The starting design is a nanobody set against a DUF4154 domain-containing protein from Sphingomonas. All structures and binding outcomes here are computed predictions, and none is measured.

Target: MPAAIVFEPNNTSSLAEASAIERAVGSGISIGNATIRTRRVPVTALDSLKGYRVAFVTTGTRADYDQIAAVATRHGVVTITSDRSCVLTARCVVGIENGTRVQITVSRSAARAVKARFGSAFLMLVKEI

Starting nanobody: QVQLQESGGGLVQAGGSLRLSCAASGTTVSTNKMGWYRQAPGKEREFVATINTDGDTRYADSVKGRFTISRDNAKNTVYLQMNSLKPEDTAVYYCAVRALAPWSSRYWGIYWGQGTQVTVSS

Predicted structure:
Amino acid sequence: MPAAIVFEPNNTSSLAEASAIERAVGSGISIGNATIRTRRVPVTALDSLKGYRVAFVTTGTRADYDQIAAVATRHGVVTITSDRSCVLTARCVVGIENGTRVQITVSRSAARAVKARFGSAFLMLVKEI
Amino acid sequence: QVQLQESGGGLVQAGGSLRLSCAASGTTVSTNKMGWYRQAPGKEREFVATINTDGDTRYADSVKGRFTISRDNAKNTVYLQMNSLKPEDTAVYYCAVRALAPWSSRYWGIYWGQGTQVTVSS
């Protein structure tokens, strides 16, 4: 099962973040009968998100958050970000922040827009906004 | 060590009421997200209700208007008032708390009680 990594080709920090996500996933993560693998999707080819259920959104794509959110909503794609502002503005669904404690935040309205379904135990762990 | 003890389950006729209690130790109900979940035979455990640290509550659609989650900070206890009970409410009900994992101060974990049986007969 592919997961998209949305990046800006002309932004070095976006490329570095994409590489870090690829390293964290490695050759794939097995979940049940599926292996989750990453594939890069440049902001110039967002129509490719149609084939994904999950997309990591790099912070270097901040200028394109509205377009990314529109495409994600159209195709029911759950977006994951490390940028709190994307979640607070309901342009991303899930945010992961590495502070003193790891905090996972979910935008209720963005989750509804993409028709996300989360396991009930996951919702105990997150902060909904 | 976080421990949750549920009580108040039992057999009740449809249309009846029950109040479940969850006494917490090793954690504080006023400073942690608390919840109630349930599991019917052959089904996955499902969300019923949560109460956040600021007092914000959320309910599954199937129980809205009938169930109320609340807490008593002085007794370190969370409650689930269940009214207008239906046979489909029959399940084992679990109390849950989000608290720091025992192996790290950086990560959250979920601690569960042992559960209390609620049986609603028609």

Numbering runs sequentially along each chain, without an antibody scheme. The binder's CDR3 lies along the target's G99–V102 loop and reaches a helix bearing A121, M124 and L125. Binder K33, in CDR1, and framework Y37 also meet that helix, while CDR2 sits near target R108. Each design mutates the baseline, the best binder so far.

Q: Binder D56 in CDR2 grazes target R108, and L100 in CDR3 rests against target R101. Are D56E and L100F predicted to favour binding or disfavour it?

A: They disfavour it, and the model finds no reliable pose. Both side chains grow, so crowding is possible, but neither can be blamed alone.

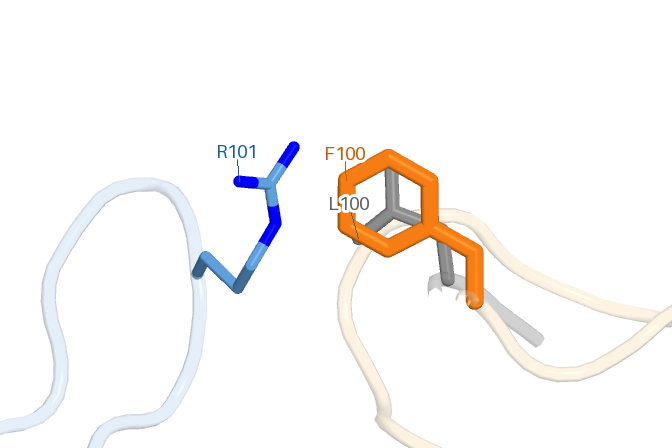
L100F beside target R101, with the old side chain gray, the new one orange and target residues blue. Only one of the repeated predictions is pictured each time, with dashes for its possible hydrogen bonds; only those that persist from model to model count as bonds in the text.

Q: In CDR3, S105 hydrogen-bonds through its backbone to target R101, and I110 contacts target A121, M124 and L125. Is a colleague right to expect weaker binding from S105W with I110W?

A: Yes, predicted binding is far weaker, with no dependable placement. Two bulky indoles may not fit where the loop lies close to the target.

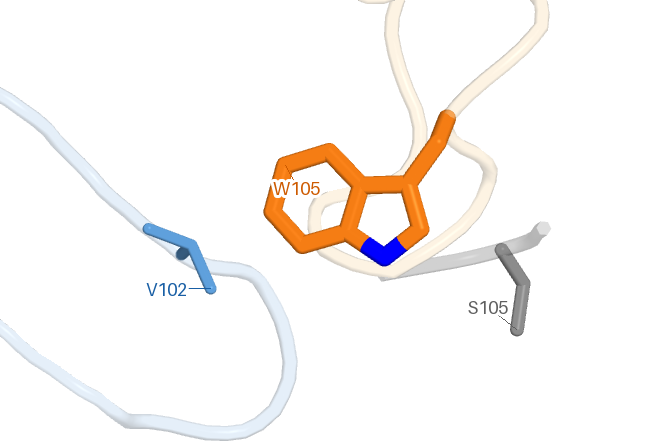
S105W near target V102, overlaid on the baseline pose.

Q: Binder L100 meets target R101, Y107 leans on target V102, and G109 brushes target L125. Is L100I with Y107D and G109F a predicted improvement?

A: No, it is a large step backward, and the pose is uncertain. Aspartate beside a nonpolar valine could be costly, as could replacing a flexible glycine with a ring.

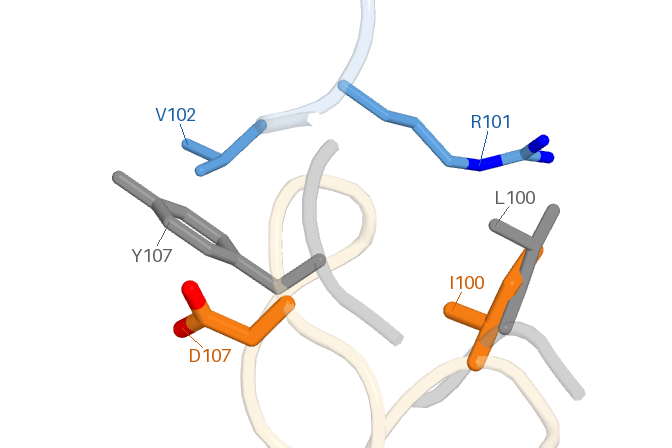
L100I and Y107D with target R101 and V102.

Q: Binder R58 in CDR2 lies against the like-charged target R108, and L100 against target R101. Do R58K and L100Y help or hurt predicted binding?

A: They hurt it greatly, leaving no trustworthy pose. Lysine keeps the positive charge, and tyrosine again puts a ring at 100, but their effects cannot be separated.

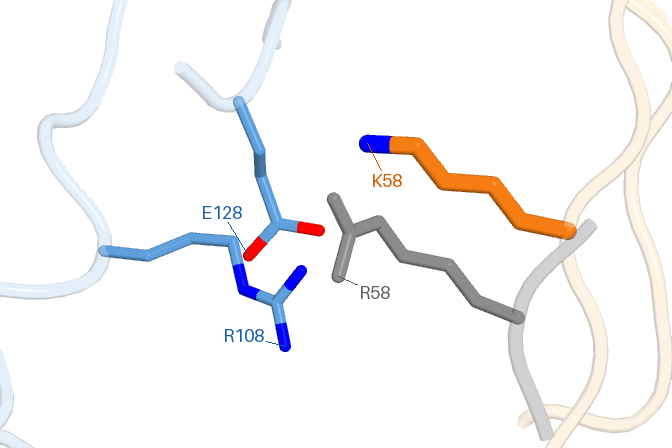
R58K with target R108 and E128.

Q: Binder K33 hydrogen-bonds to the backbone of target L123 and V126 and contacts M124. R58 adjoins target R108, and V97 skims target M124. Should we expect K33F, R58E and V97I to weaken binding?

A: Yes, severely, and the model cannot settle on a pose. Phenylalanine cannot supply lysine's hydrogen bonds, one plausible cause among the three mutations.

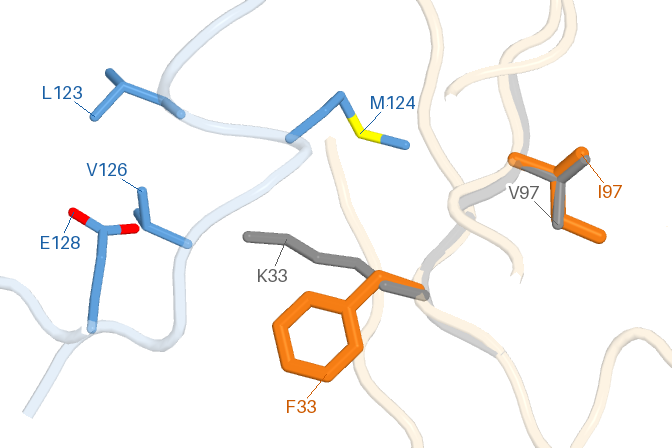
K33F and V97I overlaid on the baseline pose, near target L123, M124, V126 and E128.

Q: Binder N52 in CDR2 has no lasting target contact, and the S105 backbone bonds to target R101. Does N52Q with S105T improve predicted binding?

A: Yes, and this becomes the baseline. Q52 touches target E128 and hydrogen-bonds to its backbone, while T105 only brushes target T100 and R101. Binder K33 gains a salt bridge to E128, and R58 also contacts it. Glutamine's extra reach may help engage E128, though the mutations are not tested separately.

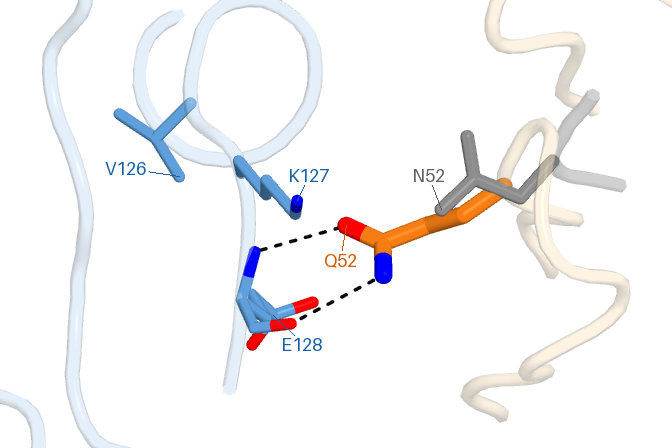
N52Q with target V126, K127 and E128.

Q: The binder's T57 backbone bonds to target R108, and A96 touches target M124. R106 hydrogen-bonds to target N98 and the backbone of G99, T100 and V102. Are T57L, A96V and R106K predicted to favour binding?

A: They disfavour it. V96 still meets M124, but L57 loses contact, and K106 keeps the N98 and V102 bonds without those to G99 and T100. Binder K33 and Q52 lose their bonds to E128, and D56 loses a salt bridge to R108. These losses probably outweigh new contacts with M124 and L125.

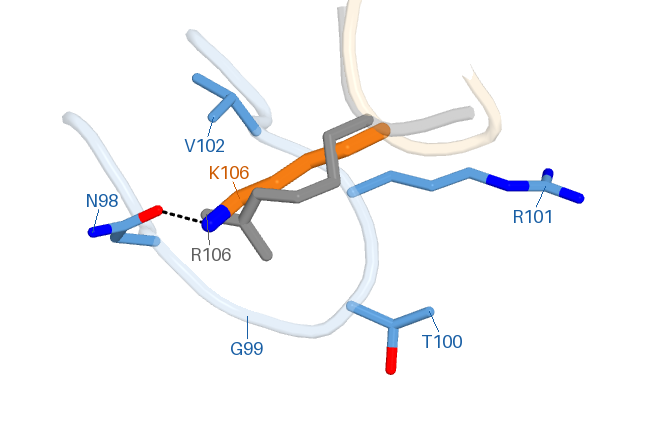
R106K along the target loop from N98 to V102.

Q: In CDR3, W108 lies against target R101 and bonds to the target's V102 backbone, while G109 grazes target L125. My colleague expects W108Y with G109T to bind more poorly. Do you agree?

A: No, it is predicted to bind more strongly and becomes the baseline. Y108 keeps the R101 contact without the V102 bond, T109 still grazes L125, and binder R98 gains a hydrogen bond to target Q103. The smaller ring may let the loop settle better.

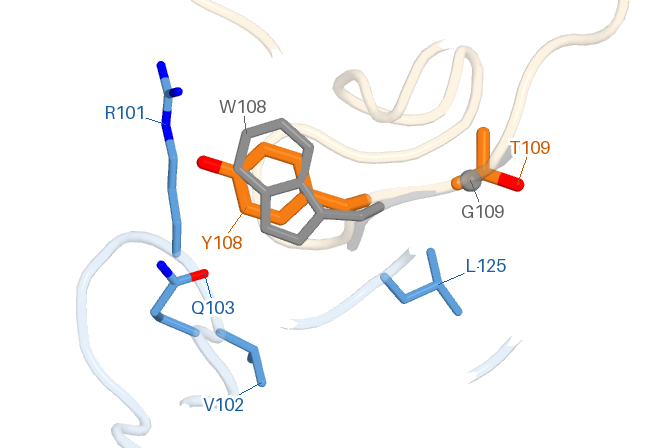
W108Y and G109T among target R101, V102, Q103 and L125.

Q: Binder L100 rests on target R101, and Y107 on target V102. Is L100P with Y107F a predicted improvement?

A: No, it is on par, so the baseline stays. Both contacts persist, suggesting that proline suits this loop and the tyrosine hydroxyl is dispensable.

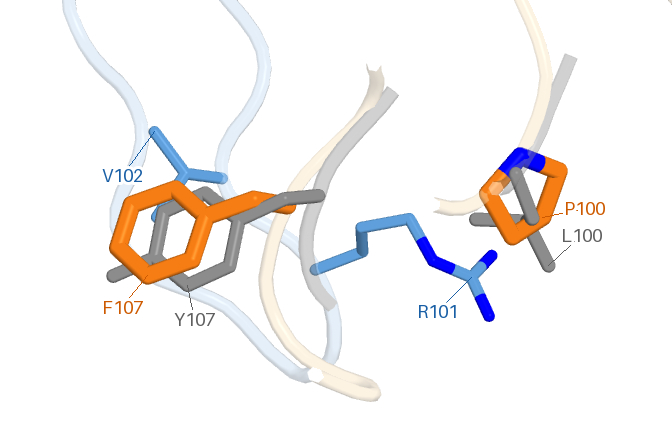
Y107F and L100P with target R101 and V102.

Q: Binder K33 bonds to target L123, V126 and E128, and Y107 touches target V102. R98 in CDR3 covers target M124 and L125 and hydrogen-bonds to Q103 and the L125 backbone. Do K33R, R98L and Y107A help or hurt predicted binding?

A: They hurt it badly, and no convincing pose emerges. Leucine cannot make R98's bonds, alanine offers V102 little surface, and arginine may not fit lysine's site.

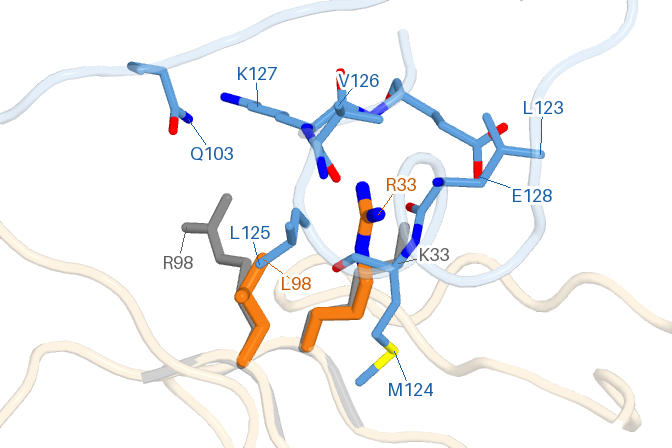
K33R and R98L overlaid on the baseline pose, near target Q103 and L123–E128.

Q: Binder R58 now forms a salt bridge with target E128, R98 engages target Q103, M124 and L125, and Y108 meets target R101. Is a colleague right to predict weaker binding for R58Y, R98Y and Y108I?

A: Yes, far weaker, with no reliable placement. Two charged hydrogen-bond donors and the ring at 108 go together, so the cause is unresolved.

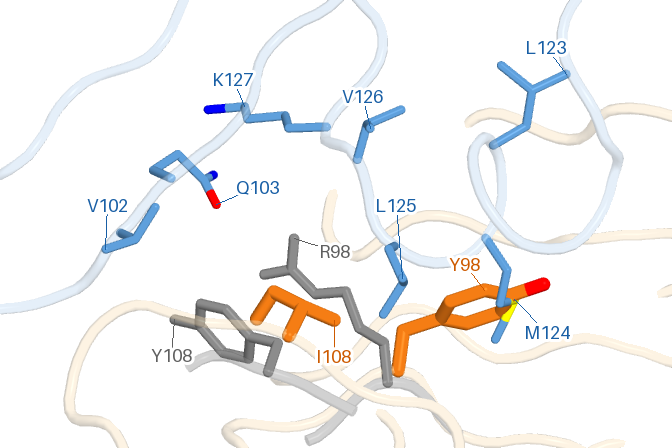
R98Y and Y108I overlaid on the baseline pose, near target V102, Q103 and L123–K127.

Q: Binder K33, A96 and R98 surround target M124, with K33 and R98 also bonding to nearby backbone. Is K33Y with A96E and R98M a predicted improvement?

A: No, it is a major setback without a credible pose. Both basic side chains vanish, and glutamate may bury a charge against methionine.

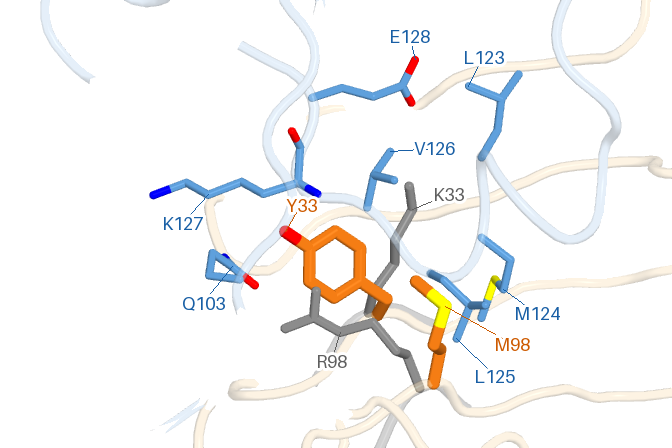
R98M and K33Y overlaid on the baseline pose, near target Q103 and L123–E128.

Q: Binder R58 pairs with target E128 close to target R108, and Y108 lies on target R101. Are R58I and Y108L predicted to favour binding or disfavour it?

A: They strongly disfavour it. I58 touches R108 and E128 without a salt bridge, and L108 only skims R101 and L125. Binder R98 trades its Q103 bond for one to the target's V126 backbone. Losing a flat ring against R101 may contribute.

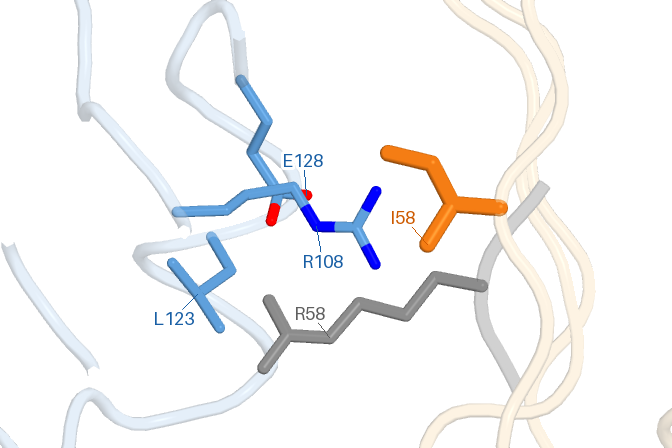
R58I with target R108, L123 and E128.

Q: Binder L100 contacts target R101, while S104 in CDR3 has no steady partner. Should we expect L100P with S104N to bind more poorly?

A: No, predicted binding is comparable, and the baseline stands. P100 keeps the R101 contact and N104 finds no partner. Binder R98 loses its Q103 bond, which therefore seems expendable.

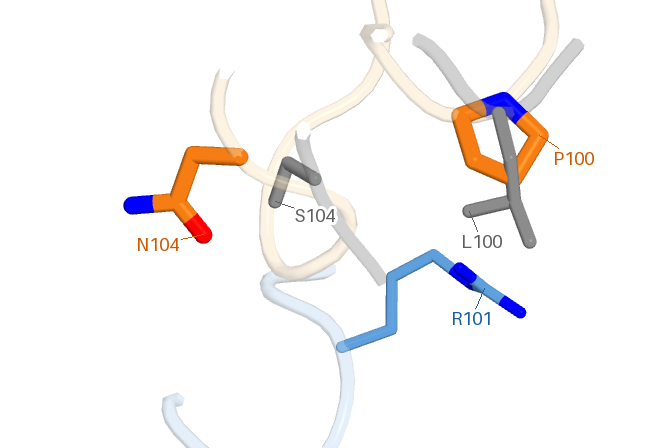
L100P and S104N near target R101.

Q: Binder G55 in CDR2 makes no regular contact, R58 sits between target R108 and E128, and L100 meets target R101. Do G55D, R58D and L100P improve predicted binding?

A: Yes, and all three enter the baseline. D55 has no steady partner, P100 still meets R101, and D58 lies near the like-charged E128. A more negative CDR2 may suit target R108, but the contacts do not fully explain the gain, and the earlier design containing R58E fared badly.

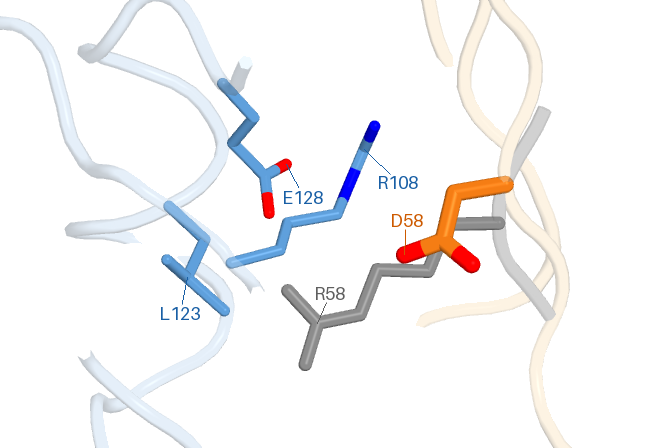
R58D with target R108, L123 and E128.

Q: Binder G35 in CDR1 lightly touches target M124, and T109 grazes target L125. Do G35S and T109E help or hurt predicted binding?

A: They hurt it greatly. S35 and binder A96 press against M124, and E109 loses contact. D58 gains a salt bridge to R108, but D56 loses its own, and K33 and Q52 lose their bonds to E128. Added bulk beside M124 may shift the binder, though glutamate could also be responsible.

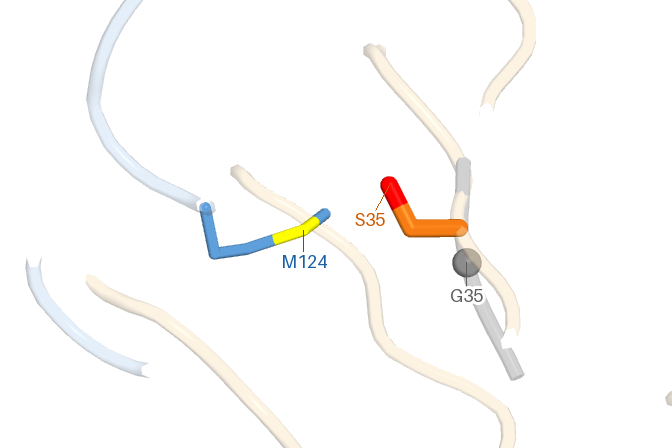
G35S beside target M124.

Q: Binder Q52 bonds to the target's E128 backbone, and R98 covers target M124 and L125 while bonding to the L125 backbone. Is my colleague right to expect weaker binding from Q52W with R98L?

A: Yes, much weaker, and the pose is undetermined. Every design replacing R98 fares badly, suggesting that its polar tip matters, although it is never mutated alone.

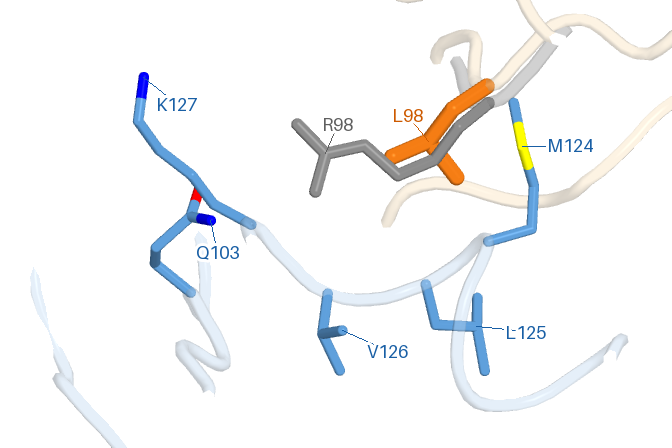
R98L with target Q103 and M124–K127.

The best design overall carries N52Q, G55D, R58D, L100P, S105T, W108Y and G109T. It is predicted to bind far better than the start, with moderate confidence in its interface.

Final nanobody: QVQLQESGGGLVQAGGSLRLSCAASGTTVSTNKMGWYRQAPGKEREFVATIQTDDDTDYADSVKGRFTISRDNAKNTVYLQMNSLKPEDTAVYYCAVRAPAPWSTRYYTIYWGQGTQVTVSS

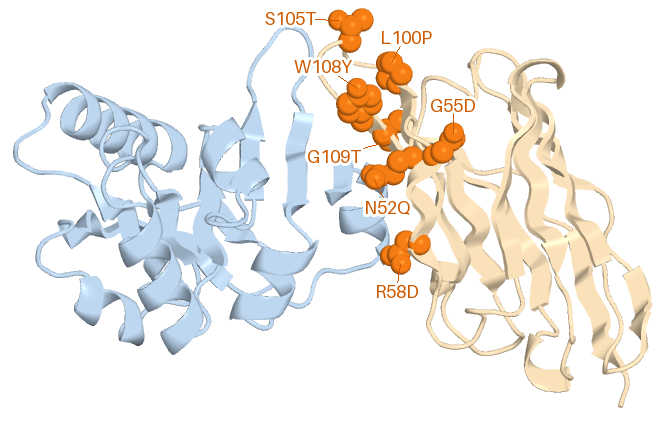
The final complex, with the target pale blue, the binder pale orange and side chains that differ from the start as orange spheres.

The predictions favour a binder that covers the target's nonpolar M124 and L125 while bonding to the backbone around them. Binder K33 and R98 offer long, basic side chains for both jobs, supported by Y37 and the nonpolar I110. Target E128 is well served by binder K33 and Q52, and target R108 by an acidic CDR2, with D56 forming the salt bridge.

Along the target's N98–V102 loop, the predictions favour arginine at binder position 106 for hydrogen bonds, rings at 107 and 108, and proline or leucine at 100. They argue against replacing K33 or R98, placing rings at 100, 105 or 110, enlarging G35, and putting acids at 96, 107 or 109. Each warning comes from combined mutations, so the individual culprits remain uncertain.